The target is the phosphatase-like domain-containing protein annotated as beta-lactamase hydrolase-like in Hyphomicrobiales, and the chain used here may be just one domain of it.

Target sequence: MEIRSVNEDFAVAGQIAPGNVAEIASAGFKSIVCNRPDTEDGAVPHDAVEEAARAAGLEFRFLPVVSGAITQEDVKGMAAILGELPHPVLAYCRSGTRCLNLYGLVQQIKG

The site is one face of the target's C-terminal helix, with an N-terminal strand on one side and two loops nearby. An 80-residue minibinder lays its second and third helices across it.

Starting binder: STPQEREDRRLQRIIRRYIRRIKRLIRRLRRKPGASKRWIRRLERLLEIIIEIFRESDDYKDFAEALQILAGLFEAALAQ

Predicted complex (target, then binder):
Amino acid sequence: MEIRSVNEDFAVAGQIAPGNVAEIASAGFKSIVCNRPDTEDGAVPHDAVEEAARAAGLEFRFLPVVSGAITQEDVKGMAAILGELPHPVLAYCRSGTRCLNLYGLVQQIKG
Amino acid sequence: STPQEREDRRLQRIIRRYIRRIKRLIRRLRRKPGASKRWIRRLERLLEIIIEIFRESDDYKDFAEALQILAGLFEAALAQ
């Protein structure tokens, strides 16, 4: 599993499994966000990752984003989630790209 | 060719166009007096991560969107 830090508060990754959560917690992350719809081929159901995250003491949020089709609602939802969650936050999707795109747009509207 | 293959070629052309545009924007931004160094480093970090993911992934839709967003962010930085 490749974790790619954007800054001290936020990192992105590709698809994770419940078994990866211990590594994420040991790296110092306090929260996980799933940006991948459960219906995508190859998706691990977010509920399984959420269960592992909560068992490890991490906060979890689910905000699925359709590949190539980020909406204003997605950006607003992500901004709210990032404002609520303890940092640092790890967000994941298929490759981490959607998470990164959301983050860039969230930072732009915050000014 | 299949509809998927045509879409992939379209996305690859878009990707190449944005890469050239971003390279020009970076050169202009590096010359801009008073530009926020922290914001520039953040944008450059985003580009670095996008490129790393692209080397390992065939997510052409997400990657084309990433470059479009990033170009817009660099353009906004130049306008400040």
């Amino acid at each position: 599993m490749e974790i790619r830090s954007v800054n001290e508060d936020f990192a992105v990754a590709g698809q994770i499994a419940p078994g990866n959560v211990a590594e994420i917690a040991s790296a110092g992350f306090k929260s996980i966000v799933c940006n991948r719809p459960d219906t995508e081929d190859g998706a691990v159901p977010h509920d399984a990752v959420e269960e592992a995250a909560r068992a490890a003491g991490l906060e979890f949020r689910f905000l699925p984003v359709v590949s190539g089709a980020i909406t204003q609602e997605d950006v607003k939802g992500m901004a709210a989630i990032l404002g609520e969650l303890p940092h640092p936050v790890l967000a994941y999707c298929r490759s981490g790209t959607r998470c990164l795109n959301l983050y860039g747009l969230v930072q732009q509207i915050k000014g | 060719s299949t509809p998927q293959e045509r879409e992939d070629r379209r996305l690859q052309r878009i990707i190449r166009r944005y890469i050239r545009r971003i390279k020009r924007l970076i050169r202009r931004l590096r010359r801009k007096p008073g530009a926020s160094k922290r914001w520039i480093r953040r944008l450059e970090r985003l580009l670095e991560i996008i490129i790393e993911i692209f080397r390992e992934s065939d997510d052409y839709k997400d990657f084309a969107e990433a470059l479009q967003i990033l170009a817009g962010l660099f353009e906004a930085a130049l306008a400040q």

On the target, Val6 and Leu100 form a hydrophobic patch, Gly104 leaves a low spot on the helix, and Gly68 to Ile70 expose loop backbone. Arg4, Arg94 and Arg98 supply positive charge. Nothing here has been assayed: the structures and all changes in binding are a model's predictions. Each trial is compared with the baseline, the best design up to that point.

Trial 1 combines p.Leu46Ile and p.Ile50Lys, and predicted binding is weaker. Both original residues, on the binder's second helix, rest against target Leu100. Ile46 only grazes it, while Lys50 keeps its contact and adds a hydrogen bond to target Asn101. Looser packing or a charge beside the hydrophobic patch could outweigh that bond.

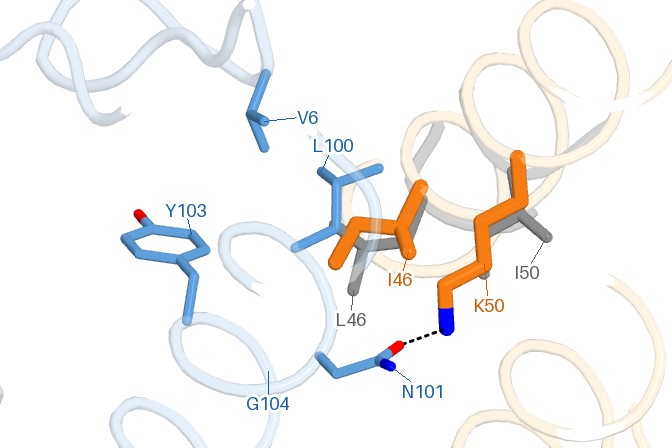
Binder p.Leu46Ile and p.Ile50Lys near target Leu100 and Asn101, with old side chains gray, new ones orange and target residues blue. Only one of the repeated predictions is pictured each time, with dashes for its possible hydrogen bonds; a bond that most other predictions lack is treated as absent in the text.

Trial 2 makes p.Arg42Phe, and predicted binding is greatly improved. Arg42, on the second helix, offers a hydrogen bond to target Gln107, whereas the phenyl ring lies against target Val6, Tyr103, Gly104 and Gln107. Glycine has no side chain, so the ring probably fills the space above it and buries nonpolar surface. Phe42 enters the baseline.

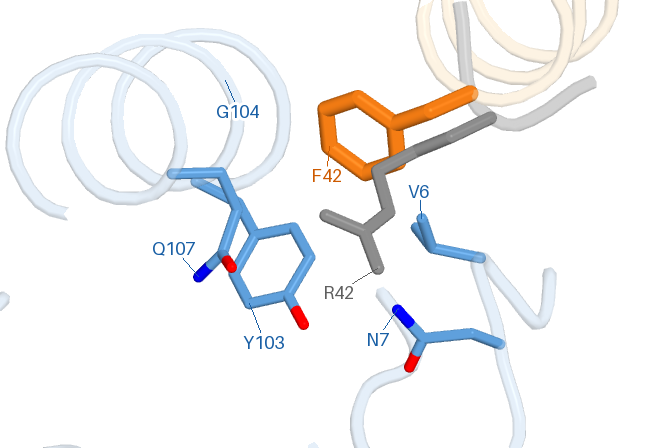
Binder p.Arg42Phe among target Val6, Tyr103, Gly104 and Gln107.

With p.Glu56Asp and p.Leu73Tyr, trial 3 is far inferior by the score. Asp56 preserves the salt bridge to target Arg4. On the third helix, Tyr73 keeps leucine's contacts with target Gly104 and Gln108 and adds backbone hydrogen bonds, but binder Trp39 loses target Gln107. The larger ring may crowd this end of the interface.

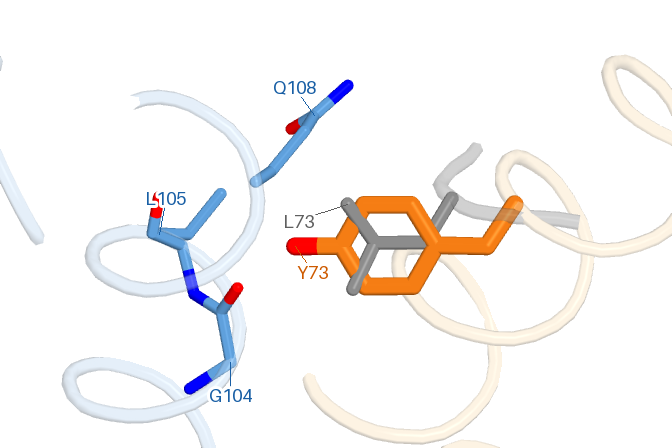
Binder p.Leu73Tyr beside target Gly104, Leu105 and Gln108.

Trial 4 introduces p.Arg45Glu and p.Ile50Pro, and predicted binding is much weaker. In the baseline, Arg45 hydrogen-bonds to the backbone of target Ser5 and leans on Val6, while Ile50 meets target Leu100. The variant cannot be placed reliably, so its contacts are unknown. Proline probably disrupts the second helix, though the charge reversal may also contribute.

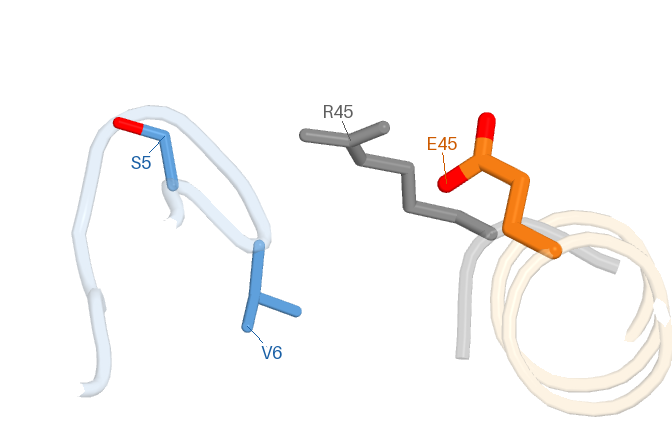
Binder p.Arg45Glu with target Ser5 and Val6.

In trial 5, p.Ile53Tyr and p.Lys61Leu sharply reduce predicted binding. Ile53, late in the second helix, sits against target Arg4, Ser95 and Gly96, and tyrosine reaches Val12 and Thr97 as well. At binder position 61, contact shifts from target Ser67 to Gly68. These contacts do not explain the loss, although the ring may be too bulky for its space.

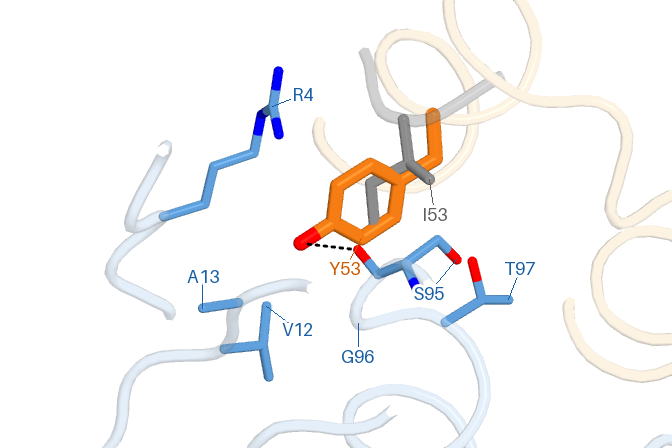
Binder p.Ile53Tyr among target Arg4, Val12, Ser95 and Thr97.

Trial 6, p.Ile50Leu alone, leaves predicted binding essentially unchanged. Leucine covers target Leu100 as isoleucine does, suggesting that either aliphatic shape suits this patch. The baseline keeps Ile50, since ties are not carried forward.

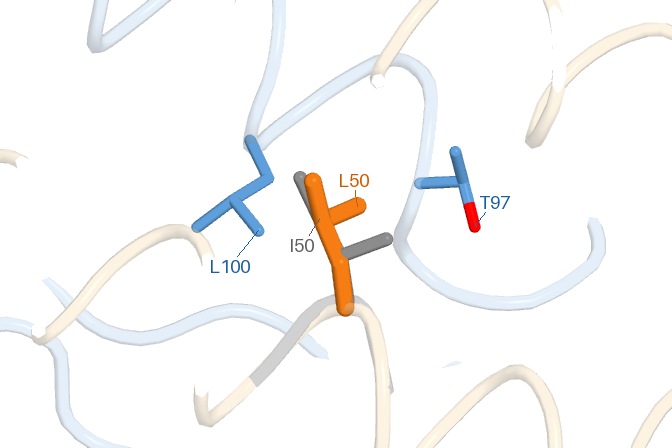
Binder p.Ile50Leu next to target Thr97 and Leu100.

Trial 7 pairs p.Leu73Thr with p.Ala76His and is inferior by the score. Thr73 exchanges leucine's packing against target Gly104 and Gln108 for a hydrogen bond to Gln108. Ala76 only brushes that glutamine, and His76 finds no lasting partner. A small polar group seems a poor substitute for leucine's nonpolar surface, though the histidine's share is unknown.

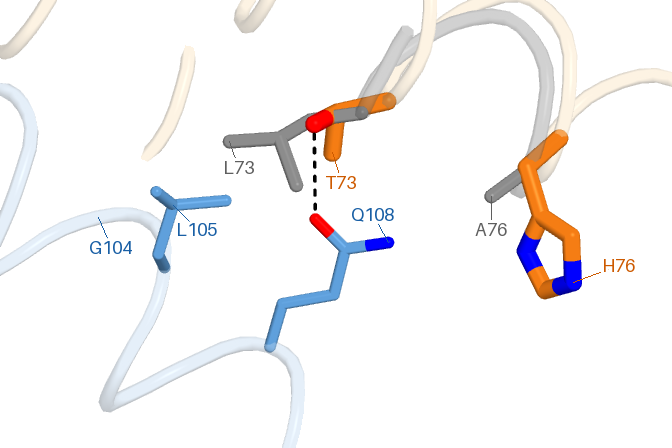
Binder p.Leu73Thr and p.Ala76His near target Gly104 and Gln108.

For p.Leu46Ala with p.Glu65Lys, trial 8, predicted binding is reduced. Ala46 still touches target Leu100, but has less surface to offer. Glu65, on the third helix, hydrogen-bonds to the target backbone from Gly68 to Ile70, while lysine merely rests on Gly68. Binder Glu56 and Asp58 also lose their salt bridges. Either mutation could be responsible.

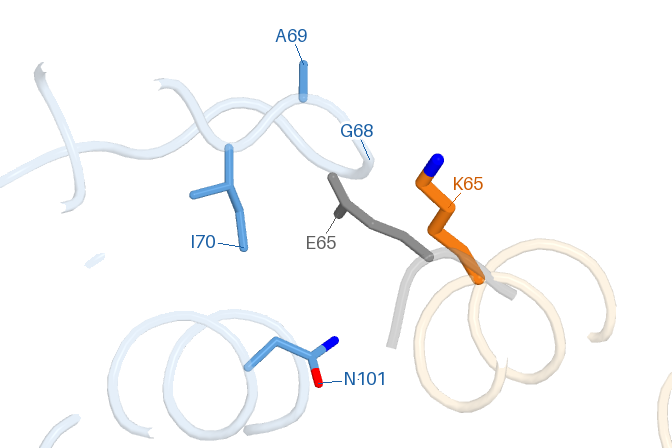
Binder p.Glu65Lys beside target Gly68, Ala69 and Ile70.

Trial 9 makes p.Pro3Glu and p.Lys61Val, with no appreciable change in predicted binding. Position 3, in the binder's first helix, has no stable target contact with either residue. Val61 only skims target Ser67 and Gly68, where lysine lies against Ser67, so that contact appears to contribute little.

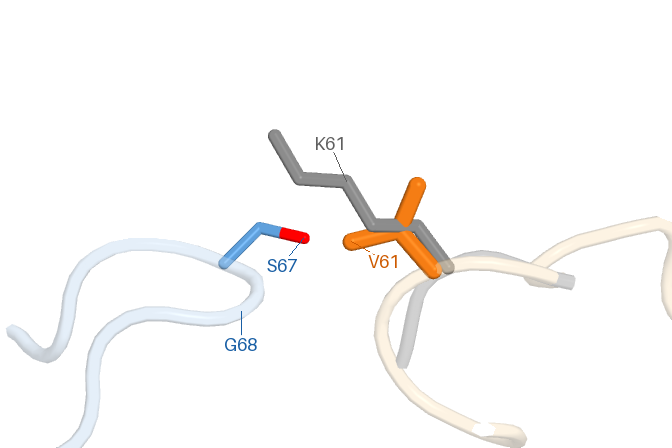
Binder p.Lys61Val near target Ser67 and Gly68.

Trial 10, p.Ile53Glu with p.Glu56Tyr, is about level with the baseline by the score. Glu53 gives up some of isoleucine's packing and forms a salt bridge to target Arg4. Tyr56 cannot keep glutamate's bridge to that arginine, and binder Glu52 loses its own. The new ion pair may compensate for the old ones.

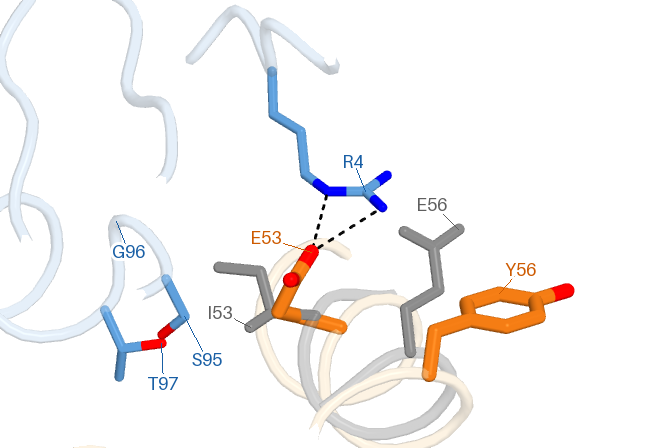
Binder p.Ile53Glu and p.Glu56Tyr with target Arg4 and Ser95.

Trial 11 brings p.Ile53Arg and p.Asp62Thr, and predicted binding is far weaker. Asp62, early in the third helix, normally pairs with target Arg98 and hydrogen-bonds to Ser67 and the Gly68 backbone. No dependable bound arrangement emerges for the variant. Plausibly, removing that acid and placing a long cation near target Arg4 both work against this basic surface.

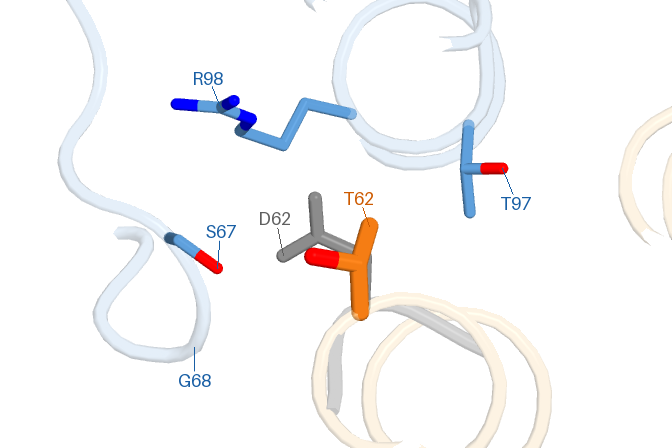
Binder p.Asp62Thr, laid onto the earlier design's pose, near target Ser67, Gly68, Thr97 and Arg98.

In trial 12, p.Ile53Thr and p.Ala66Gly make predicted binding stronger. Thr53 touches target Arg4 and Ser95 more lightly than isoleucine does. Gly66, on the third helix, retains only alanine's faint contact with target Asn101, which gains a hydrogen bond to the backbone of binder Asp62. Smaller side chains may let the helices settle closer, though neither mutation is tested alone. Both join the baseline.

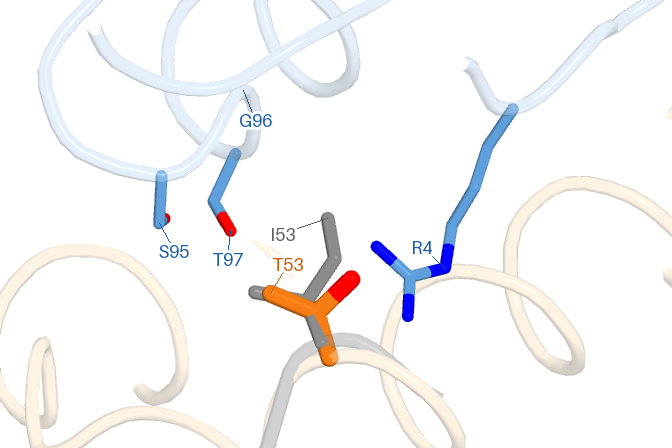
Binder p.Ile53Thr among target Arg4, Ser95, Gly96 and Thr97.

Trial 13 applies p.Ser57His and p.Asp58Glu, and predicted binding holds steady. In the loop between the binder's second and third helices, His57 makes fuller contact with target Ser95 than serine does, while Glu58 loses aspartate's salt bridge to target Arg94. The effects may cancel, or both may be small.

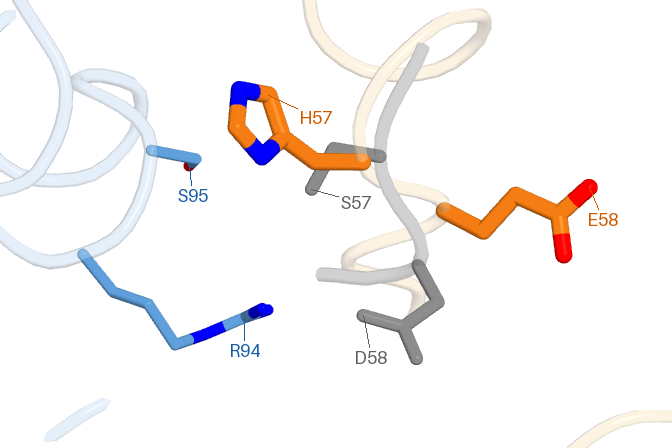
Binder p.Ser57His and p.Asp58Glu beside target Arg94 and Ser95.

After p.Leu46Gln and p.Glu52Asp in trial 14, predicted binding is about the same. Gln46 keeps leucine's packing on target Leu100 and hydrogen-bonds to its backbone, which may offset the cost of a polar group here. The shorter Asp52 loses the salt bridge to target Arg4, perhaps cheaply because binder Glu56 still supplies one.

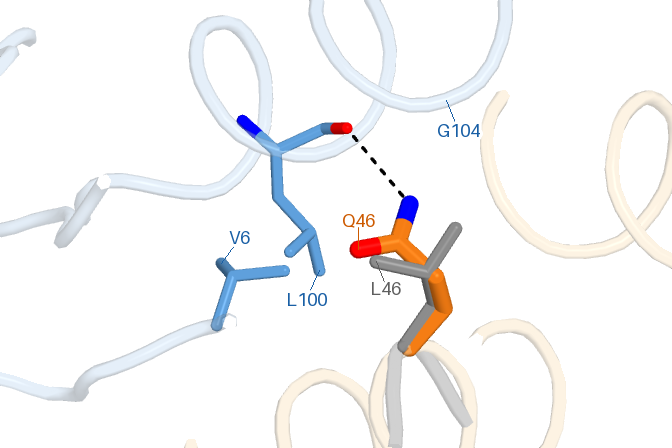
Binder p.Leu46Gln near target Val6, Leu100 and Gly104.

Trial 15, p.Phe63Tyr with p.Gly66Asp, proves inferior by the score. Either ring at binder position 63 rests on target Thr97. Asp66, unlike glycine, hydrogen-bonds to target Ser67, Thr97 and the Arg98 backbone, but the binder's loop loses contacts with target Arg94 and Ser95. A side chain wedged in here may displace that loop, consistent with the tight fit inferred in trial 12.

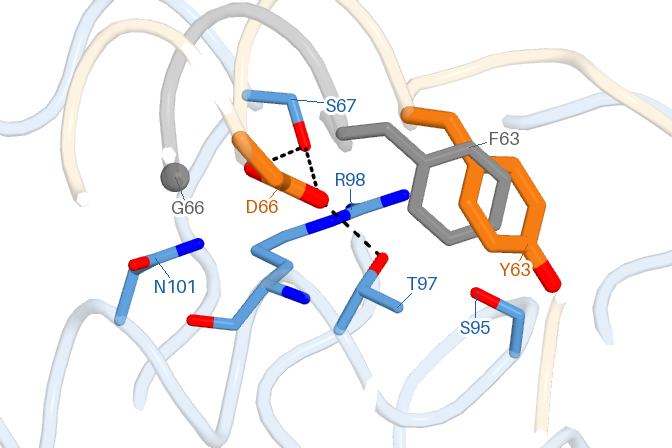
Binder p.Gly66Asp and p.Phe63Tyr among target Ser67, Thr97, Arg98 and Asn101.

Trial 16, p.Phe63Leu with p.Leu67Val, is superior by the score. On the third helix, Leu63 meets target Thr97 as phenylalanine does, and binder position 67 has no persistent target contact before or after. The gains lie elsewhere: binder Asp59, Lys61 and Leu73 now pack against target Arg94, Ser67 and Gly104, respectively. Reduced bulk may seat the helix better. Both mutations are carried forward.

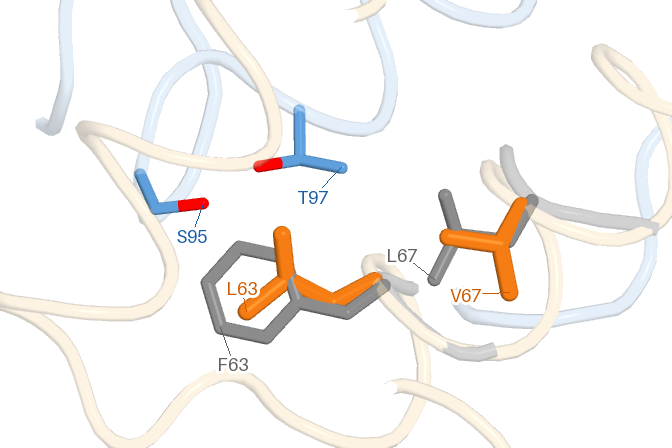
Binder p.Phe63Leu and p.Leu67Val with target Ser95 and Thr97.

Trial 17 combines p.Glu52Ala and p.Glu65Arg, leaving predicted binding roughly unchanged. Ala52 cannot form the salt bridge to target Arg4, and Arg65 gives up the backbone hydrogen bonds to target Ala69 and Ile70. Both glutamates therefore look dispensable in this baseline, which points tentatively to Ala46 as the problem in trial 8.

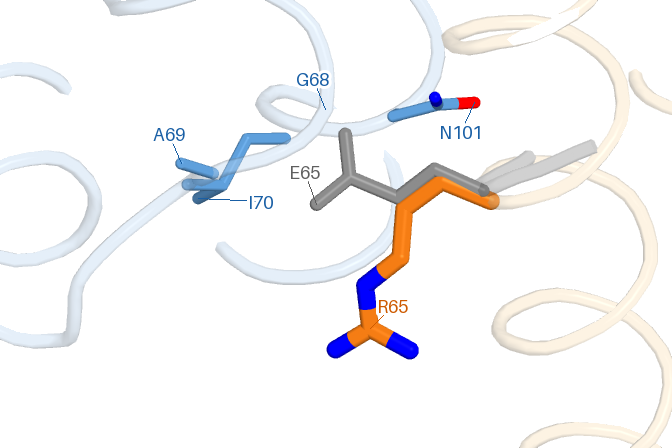
Binder p.Glu65Arg near target Gly68, Ala69, Ile70 and Asn101.

In trial 18, p.Glu56Asp and p.Ile69Leu make little difference to predicted binding. Asp56 retains the bridge to target Arg4, and Leu69, on the third helix, covers target Asn101 and Leu105 just as isoleucine does. The tolerance of Asp56 here suggests that Tyr73 accounts for the large loss in trial 3.

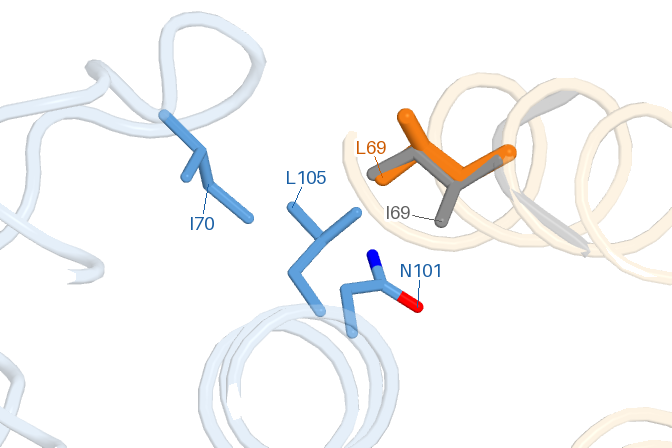
Binder p.Ile69Leu beside target Ile70, Asn101 and Leu105.

Trial 19 makes p.Glu65Tyr, and predicted binding is effectively unchanged. Like glutamate, tyrosine lies along target Gly68 and Ile70 and hydrogen-bonds to the Ile70 backbone, though the bond to Ala69 is gone. This loop apparently has no need of a negative partner at that position.

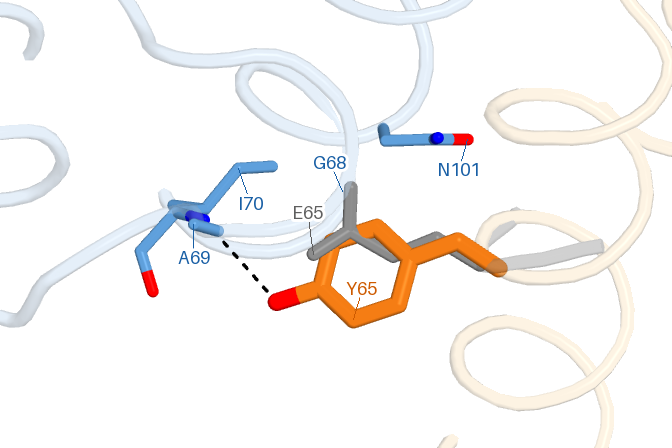
Binder p.Glu65Tyr alongside target Gly68, Ala69 and Ile70.

The best design overall comes from trial 16 and carries p.Arg42Phe, p.Ile53Thr, p.Phe63Leu, p.Ala66Gly and p.Leu67Val. Its predicted binding is far stronger than that of the starting binder, and its interface is modelled with confidence.

Final binder: STPQEREDRRLQRIIRRYIRRIKRLIRRLRRKPGASKRWIRFLERLLEIIIETFRESDDYKDLAEGVQILAGLFEAALAQ

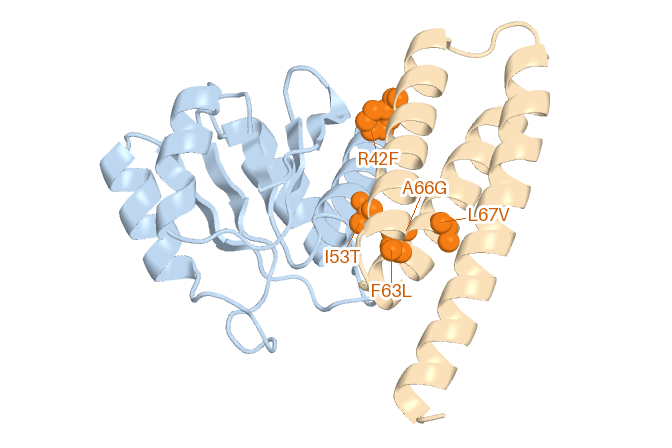
The whole final complex, with the target pale blue, the binder pale orange and side chains that differ from the start as orange spheres.

The predictions most clearly favor an aromatic ring at binder position 42, against target Val6, Tyr103, Gly104 and Gln107. Beside it they favor aliphatic side chains at binder positions 46, 49 and 50 over target Leu100, although glutamine is tolerated at 46 and position 49 is never varied. Leucine or isoleucine at 69 and leucine at 73 extend the packing along the target helix. Acids face the target's arginines, with binder Glu56 at Arg4, Asp58 at Arg94 and the well-connected Asp62 at Arg98, while binder positions 52, 61 and 65 are more forgiving.

Near target Ser95, Thr97 and Asn101, the predictions favor modest size: threonine at binder position 53, leucine at 63 and glycine at 66. They disfavor designs with tyrosine or arginine at 53, aspartate at 66, tyrosine or threonine at 73, alanine or isoleucine at 46, lysine or proline at 50, or the loss of Arg45 or Asp62, though each of these cautions rests on paired mutations. On this surface, fit appears to matter more than extra hydrogen bonds.